# An antibody Fv against a Pseudovibrio DUF2267 protein

The surface this Fv covers on the DUF2267 domain-containing protein from Pseudovibrio is mostly helical, with adjoining loops. It runs from a basic patch, across a leucine and proline flanked by acidic side chains, to a group of glutamines and a loop glutamate.

Target sequence: MPQEYQLASQQYEAFLLDAMESMDLVTRNRTYTCVQATLLAFRNRLTAEQVLTFADTLPVVLRAIFTSGWSRDDFNPEFGTMEDWVADAKALRRLHNFSDDKTPAGVAKVLRRHVDLPHFEQVLQQIGPDAMQFWGFESTAEAEAS

Starting Fv: VH: EVQLQESGPSLVKPSQTLSLTCSVTGDSIIDWYWSWIRKFPGNKLEYMGYINANGSTYYHPSLKSRISITRDTSKNQYYLQLNSVTTEDTATYYCARGSLQYWGQGTSVTVSS VL: DIVLTQSPATLSVTPGDSVSLSCRASQSISKFLHWYQQKSHESPRLLIKYANQLMSGIPSRFSGSGSGTDFTLSINSVETEDFGMYFCQQSKQTLLTFGGGTKLEIK

In silico complex, binder last:
């Protein structure tokens, strides 16, 4: 069995605790909800091929969260802005305490610490500049010009 | 905006260890991956390696036996150590963030007796 | 290792000329090719990433093209501030490599 599968629970626990501390969240369940909502908001903007390619960049438990319940009918071809991503994340979870507009940015900051970042960056560039921006990478001149 | 600045000795004797510091402002080094690059006389650039956000490293295969990249997250600095240097290690050394969008100013290092 | 071969080694031109710089990869690198300018006593400056994406603040007279193994940096109407070294760099593999450079100099 590959080591990543043997250590999956430990790696997920480390990620979850990092997210709780970094985002000042009190419970594991609320932290899970914030992470899931952010991943699903991003997933909804990807084609099937892009979903599979991005999923391969994630730690094993997050990969399972990201791919669970995927449907081709979820695809939204308009990538949108930070405000749209926040709105989608809030809409995917009906918890009143999920009202912080910085939740996607907070999750992005933590996730970057838990992936092979050069590979993660390369995959996001293949998807496009909006995917890069979603996860906190610097945008191109095209994005800045608008 | 992120800024990087190299510091260290400008002269190192053969067989000694070259030690350089990259000081980073405007970003936390735990949020990105960080590289060392050098430029030899004659304008040849060589990618030396990186330290990932989680502290893991990658090194150029030809340097792997004598290179070390480390960091001190409390000082927001990362470091290059190159052991057993020769005159062939004379170069300008740069630190850079990630995919090499942000570079330091460079520091010239001469290896000679 | 992916070898990047830049040609020509030197271009001598008059301001106002349009030029093209070539970078050829030893194997396909898709669009993972980037262009840098380095002037005397300065650090490299990223001009174009991913073959054709112009970075913020870079003049529109710079453009890039190509995919696979053959890439081109074009400068339409060279200005005096454009003289210096130009490097290509690939990021297809973890081991990043650079081309040998093209020196753009005044005729």
């Amino acid at each position: 069995m590959p080591q990543e599968y043997q250590l999956a629970s430990q790696q997920y626990e480390a990620f979850l605790l990092d997210a709780m501390e970094s985002m000042d969240l009190v419970t594991r369940n609320r932290t899970y909800t914030c992470v899931q909502a952010t991943l699903l908001a991003f997933r909804n903007r990807l084609t099937a091929e892009q979903v599979l390619t991005f999923a391969d960049t994630l730690p094993v438990v997050l990969r399972a969260i990201f791919t669970s319940g995927w449907s081709r009918d979820d695809f939204n071809p308009e990538f949108g802005t930070m405000e749209d991503w926040v709105a989608d994340a809030k809409a995917l979870r009906r918890l009143h305490n999920f009202s912080d507009d910085k939740t996607p940015a907070g999750v992005a900051k933590v996730l970057r610490r838990h992936v092979d970042l050069p590979h993660f960056e390369q995959v996001l560039q293949q998807i496009g500049p909006d995917a890069m921006q979603f996860w906190g990478f610097e945008s191109t001149a095209e994005a800045e010009a608008s | 905006e992120v800024q990087l600045q190299e510091s260290g000795p400008s002269l190192v004797k053969p067989s000694q260890t070259l030690s350089l510091t990259c000081s980073v402002t405007g970003d936390s080094i735990i949020d990105w991956y960080w590289s060392w690059i050098r430029k030899f006389p004659g304008n040849k650039l060589e990618y030396m390696g990186y330290i990932n956000a989680n502290g893991s490293t990658y090194y150029h295969p030809s340097l792997k036996s004598r290179i070390s990249i480390t960091r001190d997250t409390s000082k927001n600095q990362y470091y290059l150590q190159l052991n057993s240097v020769t005159t062939e290690d004379t170069a300008t050394y740069y630190c850079a963030r990630g995919s090499l969008q942000y570079w330091g100013q460079g520091t010239s290092v001469t290896v000679s007796s | 290792d992916i070898v990047l071969t830049q040609s020509p080694a030197t271009l001598s031109v008059t301001p106002g000329d349009s030029v093209s710089l070539s970078c050829r990869a030893s194997q396909s690198i898709s669009k993972f090719l980037h262009w840098y300018q380095q002037k005397s006593h300065e650090s490299p400056r990223l001009l174009i990433k991913y073959a054709n994406q112009l970075m913020s603040g870079i003049p529109s007279r710079f453009s890039g093209s190509g995919s696979g193994t053959d890439f081109t940096l074009s400068i339409n109407s060279v200005e005096t501030e454009d003289f210096g070294m130009y490097f290509c760099q690939q990021s297809k593999q973890t081991l990043l490599t650079f081309g040998g450079g093209t020196k753009l100099e005044i005729k």

Binder residues carry H: or L: for the heavy or light chain, target residues have no prefix, and numbering is sequential along each chain. All structures and outcomes here are computed from models of the interface, not measured.

At the start, H:D31 forms a salt bridge with R113, and H:W32 lies against R112 and F137. H:Y33 and H:Y50 meet at P118, H:Y102 reaches E138, and the light chain covers Q122, Q125 and Q126. Each new design is made from, and compared with, the best so far, which I call the working design.

## The surface around P118 and its light-chain flank

The first design pairs H:Y33R with L:F32Y and is a poorer predicted binder. In CDR-H1, H:Y33 rests on L117 and P118 and hydrogen-bonds to E121, while L:F32 in CDR-L1 lies against Q122 and Q126. The mutant cannot be placed reliably. Arginine may be a poor substitute for a ring on this nonpolar patch, but either mutation could be responsible, and neither is kept.

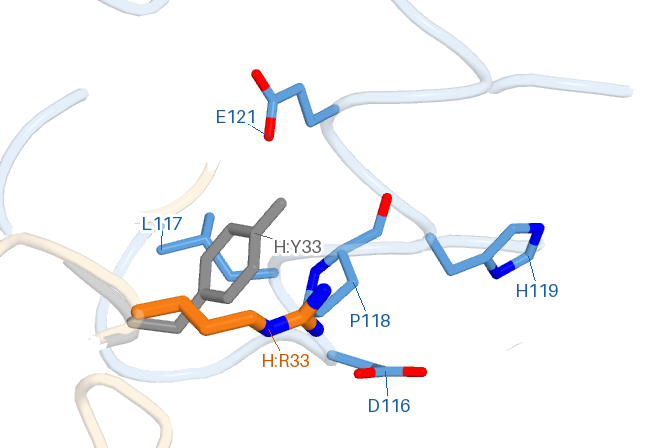
H:Y33R overlaid on the earlier pose near D116, L117, P118, H119 and E121, with the old side chain gray, the new one orange and target residues blue. Dashes in these pictures mark polar contacts in a single prediction; some don't hold up in repeat predictions, and the text doesn't count them.

With H:N52Q in CDR-H2, predicted binding is greatly improved. The asparagine only grazes the stretch from V115 to P118. Glutamine fits against D116 and P118 and hydrogen-bonds to D116 and the L117 backbone, so its extra methylene seems to bring the amide within reach. Although the backbone hydrogen bond from L:S91 to Q122 is lost, this becomes the working design.

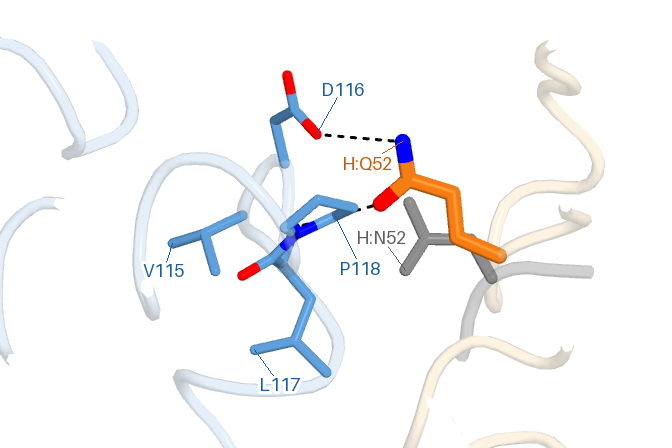
H:N52Q beside V115, D116, L117 and P118.

L:L54I in CDR-L2 leaves predicted binding essentially unchanged. Leucine just brushes T140 and A141, and isoleucine makes no lasting contact, so little appears to be at stake at this edge. The leucine stays.

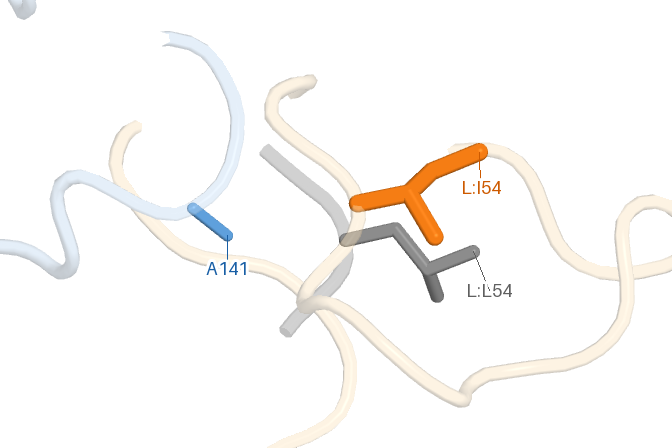
L:L54I shown with A141.

## The acidic side chains D116, E121 and E138

The design carrying H:Y50D and H:S99T is expected to be a much weaker binder. In the working design, H:Y50 of CDR-H2 leans on P118 and H:S99 of CDR-H3 hydrogen-bonds to E121. The mutant has no dependable pose and is dropped. Aspartate trades a ring for negative charge near an acidic stretch, and threonine's methyl could crowd the hydrogen bond, but these possibilities cannot be separated.

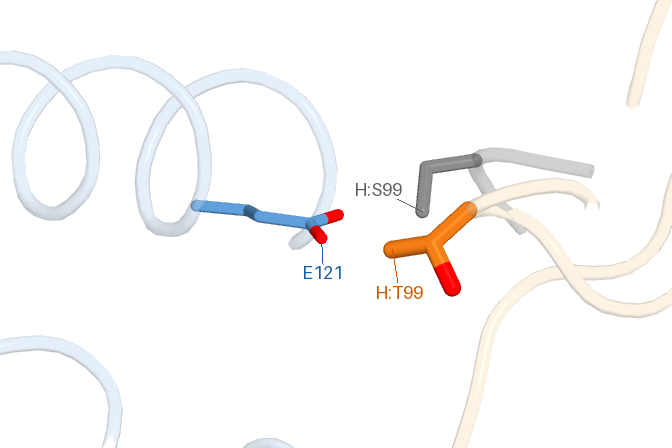
H:S99T next to E121.

H:Q52E sharply reduces predicted binding. The glutamine bonds to D116 and the L117 backbone, whereas with glutamate the Fv finds no convincing position. Since the side chains are nearly the same shape, I infer that chemistry matters here: glutamate lacks the amide's hydrogen-bond donor and would bring a like charge up to D116. Glutamine is retained.

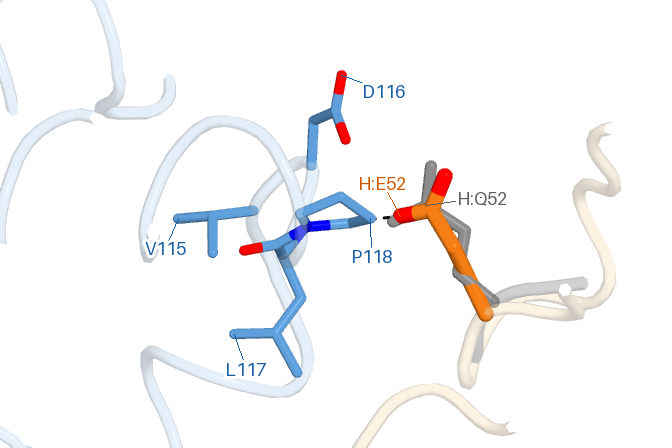
H:Q52E with V115, D116, L117 and P118.

Combining H:Q52A with H:Q101P gives a far poorer predicted binder. The mutations remove both the amide facing D116 and the CDR-H3 amide that hydrogen-bonds to E138, and the bound arrangement becomes uncertain. Alanine cannot replace those bonds, and proline may also distort its loop. Neither is carried forward.

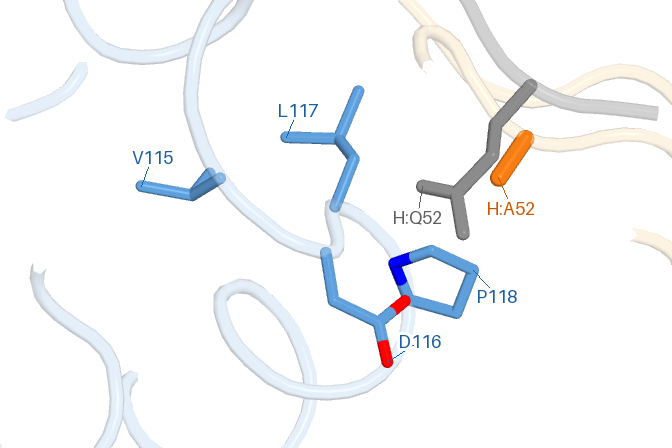
H:Q52A alongside V115, D116, L117 and P118.

## The glutamine face and the E138 loop

Predicted binding is improved by L:Y50I together with L:N52S, both in CDR-L2. Isoleucine sits against Q125 as the tyrosine does, and neither asparagine nor serine at L:52 holds a steady contact. Elsewhere, the backbone hydrogen bond from L:S91 to Q122 returns. Smaller side chains may let the light chain settle better on the helix, though neither mutation can be credited alone. Both enter the working design.

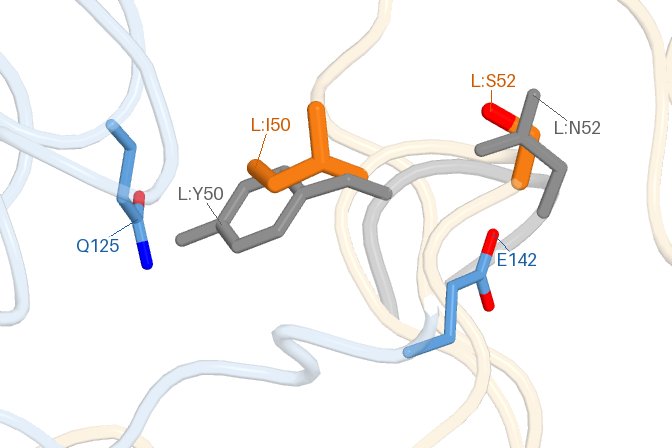
L:Y50I and L:N52S shown with Q125 and E142.

With H:Y102P in CDR-H3, the Fv is expected to be a much weaker binder. Tyrosine lies against E138 and hydrogen-bonds to it, while proline makes no sustained contact. The bond from H:S99 to E121 also disappears, suggesting that the disturbance spreads along the loop. The tyrosine remains.

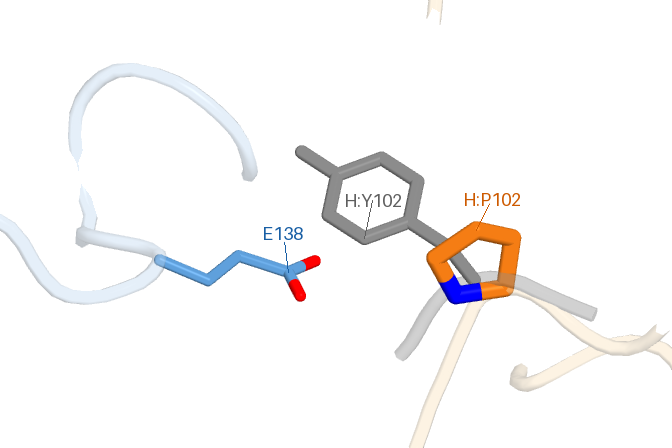
H:Y102P near E138.

## From the basic patch to D116

H:A53G with L:T94K makes a better predicted binder. Glycine in CDR-H2 gives up the alanine's contact with R113. In CDR-L3, where threonine has no stable partner, lysine forms a salt bridge with D116. H:Q52 also rearranges, exchanging its hydrogen bond to D116 for one to the V115 backbone and settling against L117. The new charge pair is a plausible source of the gain, although glycine's flexibility may contribute. Both mutations are kept.

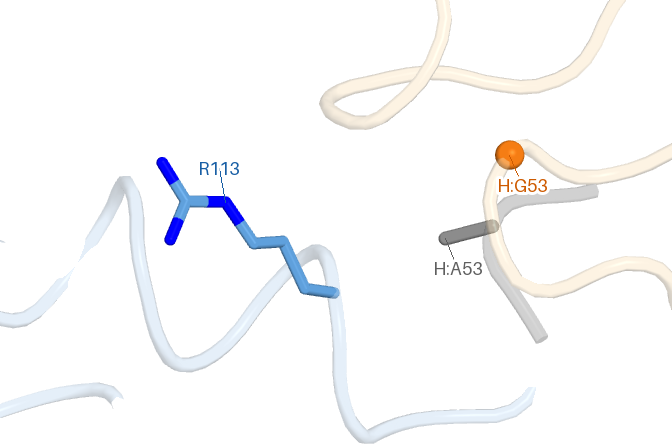
H:A53G shown with R113.

For H:D31P plus H:Y50F, predicted binding is greatly reduced. Proline in CDR-H1 still touches K109 and adds packing and a backbone hydrogen bond with R112, but the aspartate's salt bridge to R113 is gone. Phenylalanine keeps the contact with P118. I suspect the lost charge, though a stiffer backbone or the missing tyrosine hydroxyl could also matter. The pair is set aside.

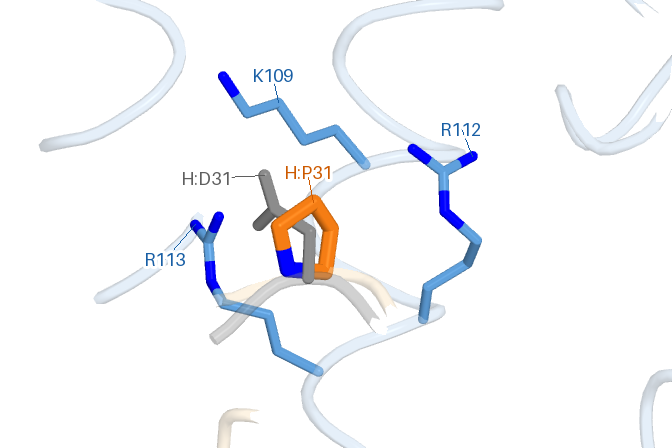
H:D31P facing K109, R112 and R113.

H:I30K and H:Y50H together leave predicted binding about where it is. Isoleucine in CDR-H1 scarcely reaches R113, whereas lysine lies against it at the price of bringing positive charges together. Histidine preserves the contact with P118. A different ring therefore seems tolerable at H:50, unless opposing effects cancel. The working design stays as it is.

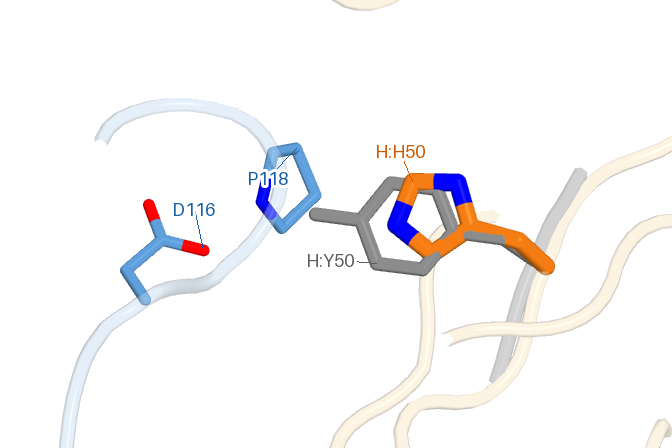
H:Y50H near D116 and P118.

## The aromatic contacts

The combination of H:Y33R and H:Y50R is a much poorer predicted binder. Both tyrosines rest on P118, and H:Y33 also contacts L117 and hydrogen-bonds to E121. The arginine version yields no trustworthy pose and is discarded. Despite the nearby acids, flexible positive side chains apparently cannot stand in for this pair of rings.

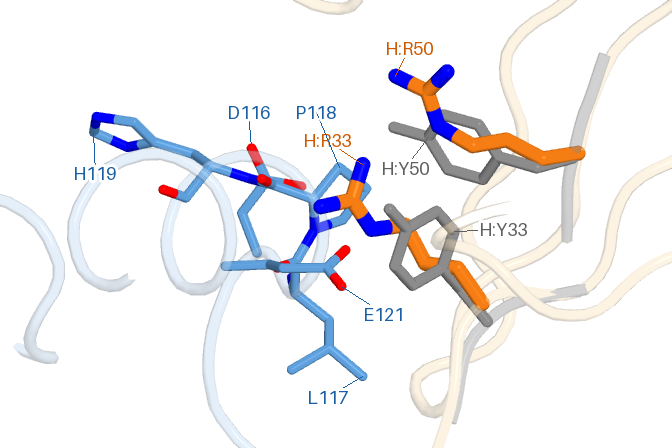
H:Y33R and H:Y50R overlaid on the earlier pose, with D116, L117, P118, H119 and E121.

Introducing H:Y33M and L:K94Q strongly reduces predicted binding. Methionine has neither the ring that covers L117 and P118 nor a hydroxyl for E121, and neutral glutamine cannot keep the salt bridge with D116. The complex is too uncertain to show new contacts, and either loss could dominate. Neither mutation is adopted.

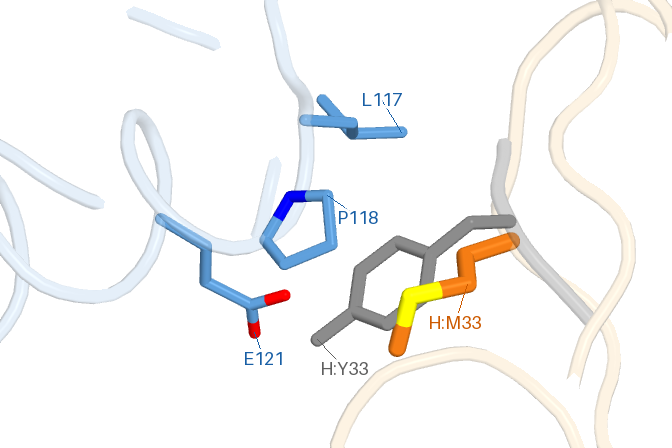
H:Y33M beside L117, P118 and E121.

The design with H:W32V and L:F32L is expected to be a far weaker binder. In the working design, the CDR-H1 tryptophan spans R112 and F137, and the phenylalanine covers Q122. The mutant has no well-defined placement, perhaps because smaller aliphatic side chains cannot supply the same broad surfaces. Both rings stay.

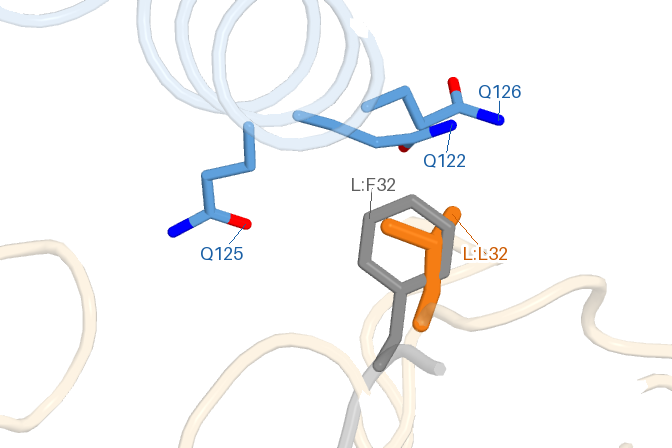
L:F32L with Q122, Q125 and Q126.

## The interface as a whole

The best design carries H:N52Q, H:A53G, L:Y50I, L:N52S and L:T94K, and is a much better predicted binder than the starting Fv, with a confidently modelled interface.

Final Fv: VH: EVQLQESGPSLVKPSQTLSLTCSVTGDSIIDWYWSWIRKFPGNKLEYMGYIQGNGSTYYHPSLKSRISITRDTSKNQYYLQLNSVTTEDTATYYCARGSLQYWGQGTSVTVSS VL: DIVLTQSPATLSVTPGDSVSLSCRASQSISKFLHWYQQKSHESPRLLIKIASQLMSGIPSRFSGSGSGTDFTLSINSVETEDFGMYFCQQSKQKLLTFGGGTKLEIK

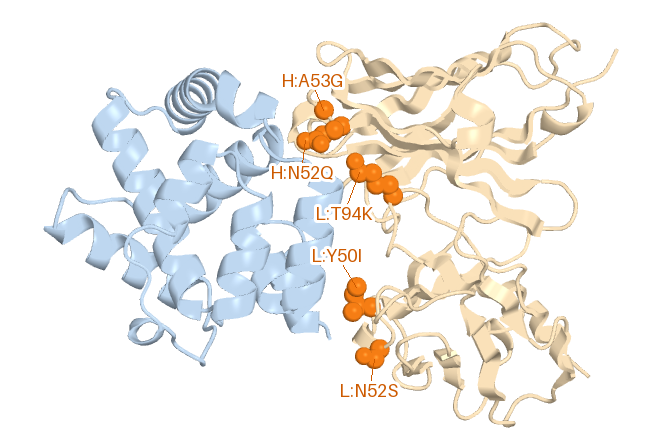
The whole final complex, with the target pale blue, the binder pale orange and side chains that differ from the start as orange spheres.

The predictions favor rings around P118: tyrosine at H:33, which also bonds to E121, and tyrosine or possibly histidine at H:50. Beside them, the clearest preference is for glutamine at H:52, a neutral amide long enough to reach the V115 and L117 backbone. Aromatic side chains at H:32 and L:32 are favored too, though that evidence comes from paired mutations.

Around this center, the favored design matches charges, with H:D31 at R113, L:K94 at D116 and framework L:K49 at E138. H:S99 offers a small hydroxyl side chain to E121, L:I50 and L:Q53 cover Q125 and P129, and L:S91 and L:K92 make backbone hydrogen bonds with Q122.

The predictions argue against an acid at H:52 and proline at H:102. Less directly, they discourage charged replacements for the rings at P118, prolines at H:31 or H:101, and giving up the salt bridges to R113 or D116.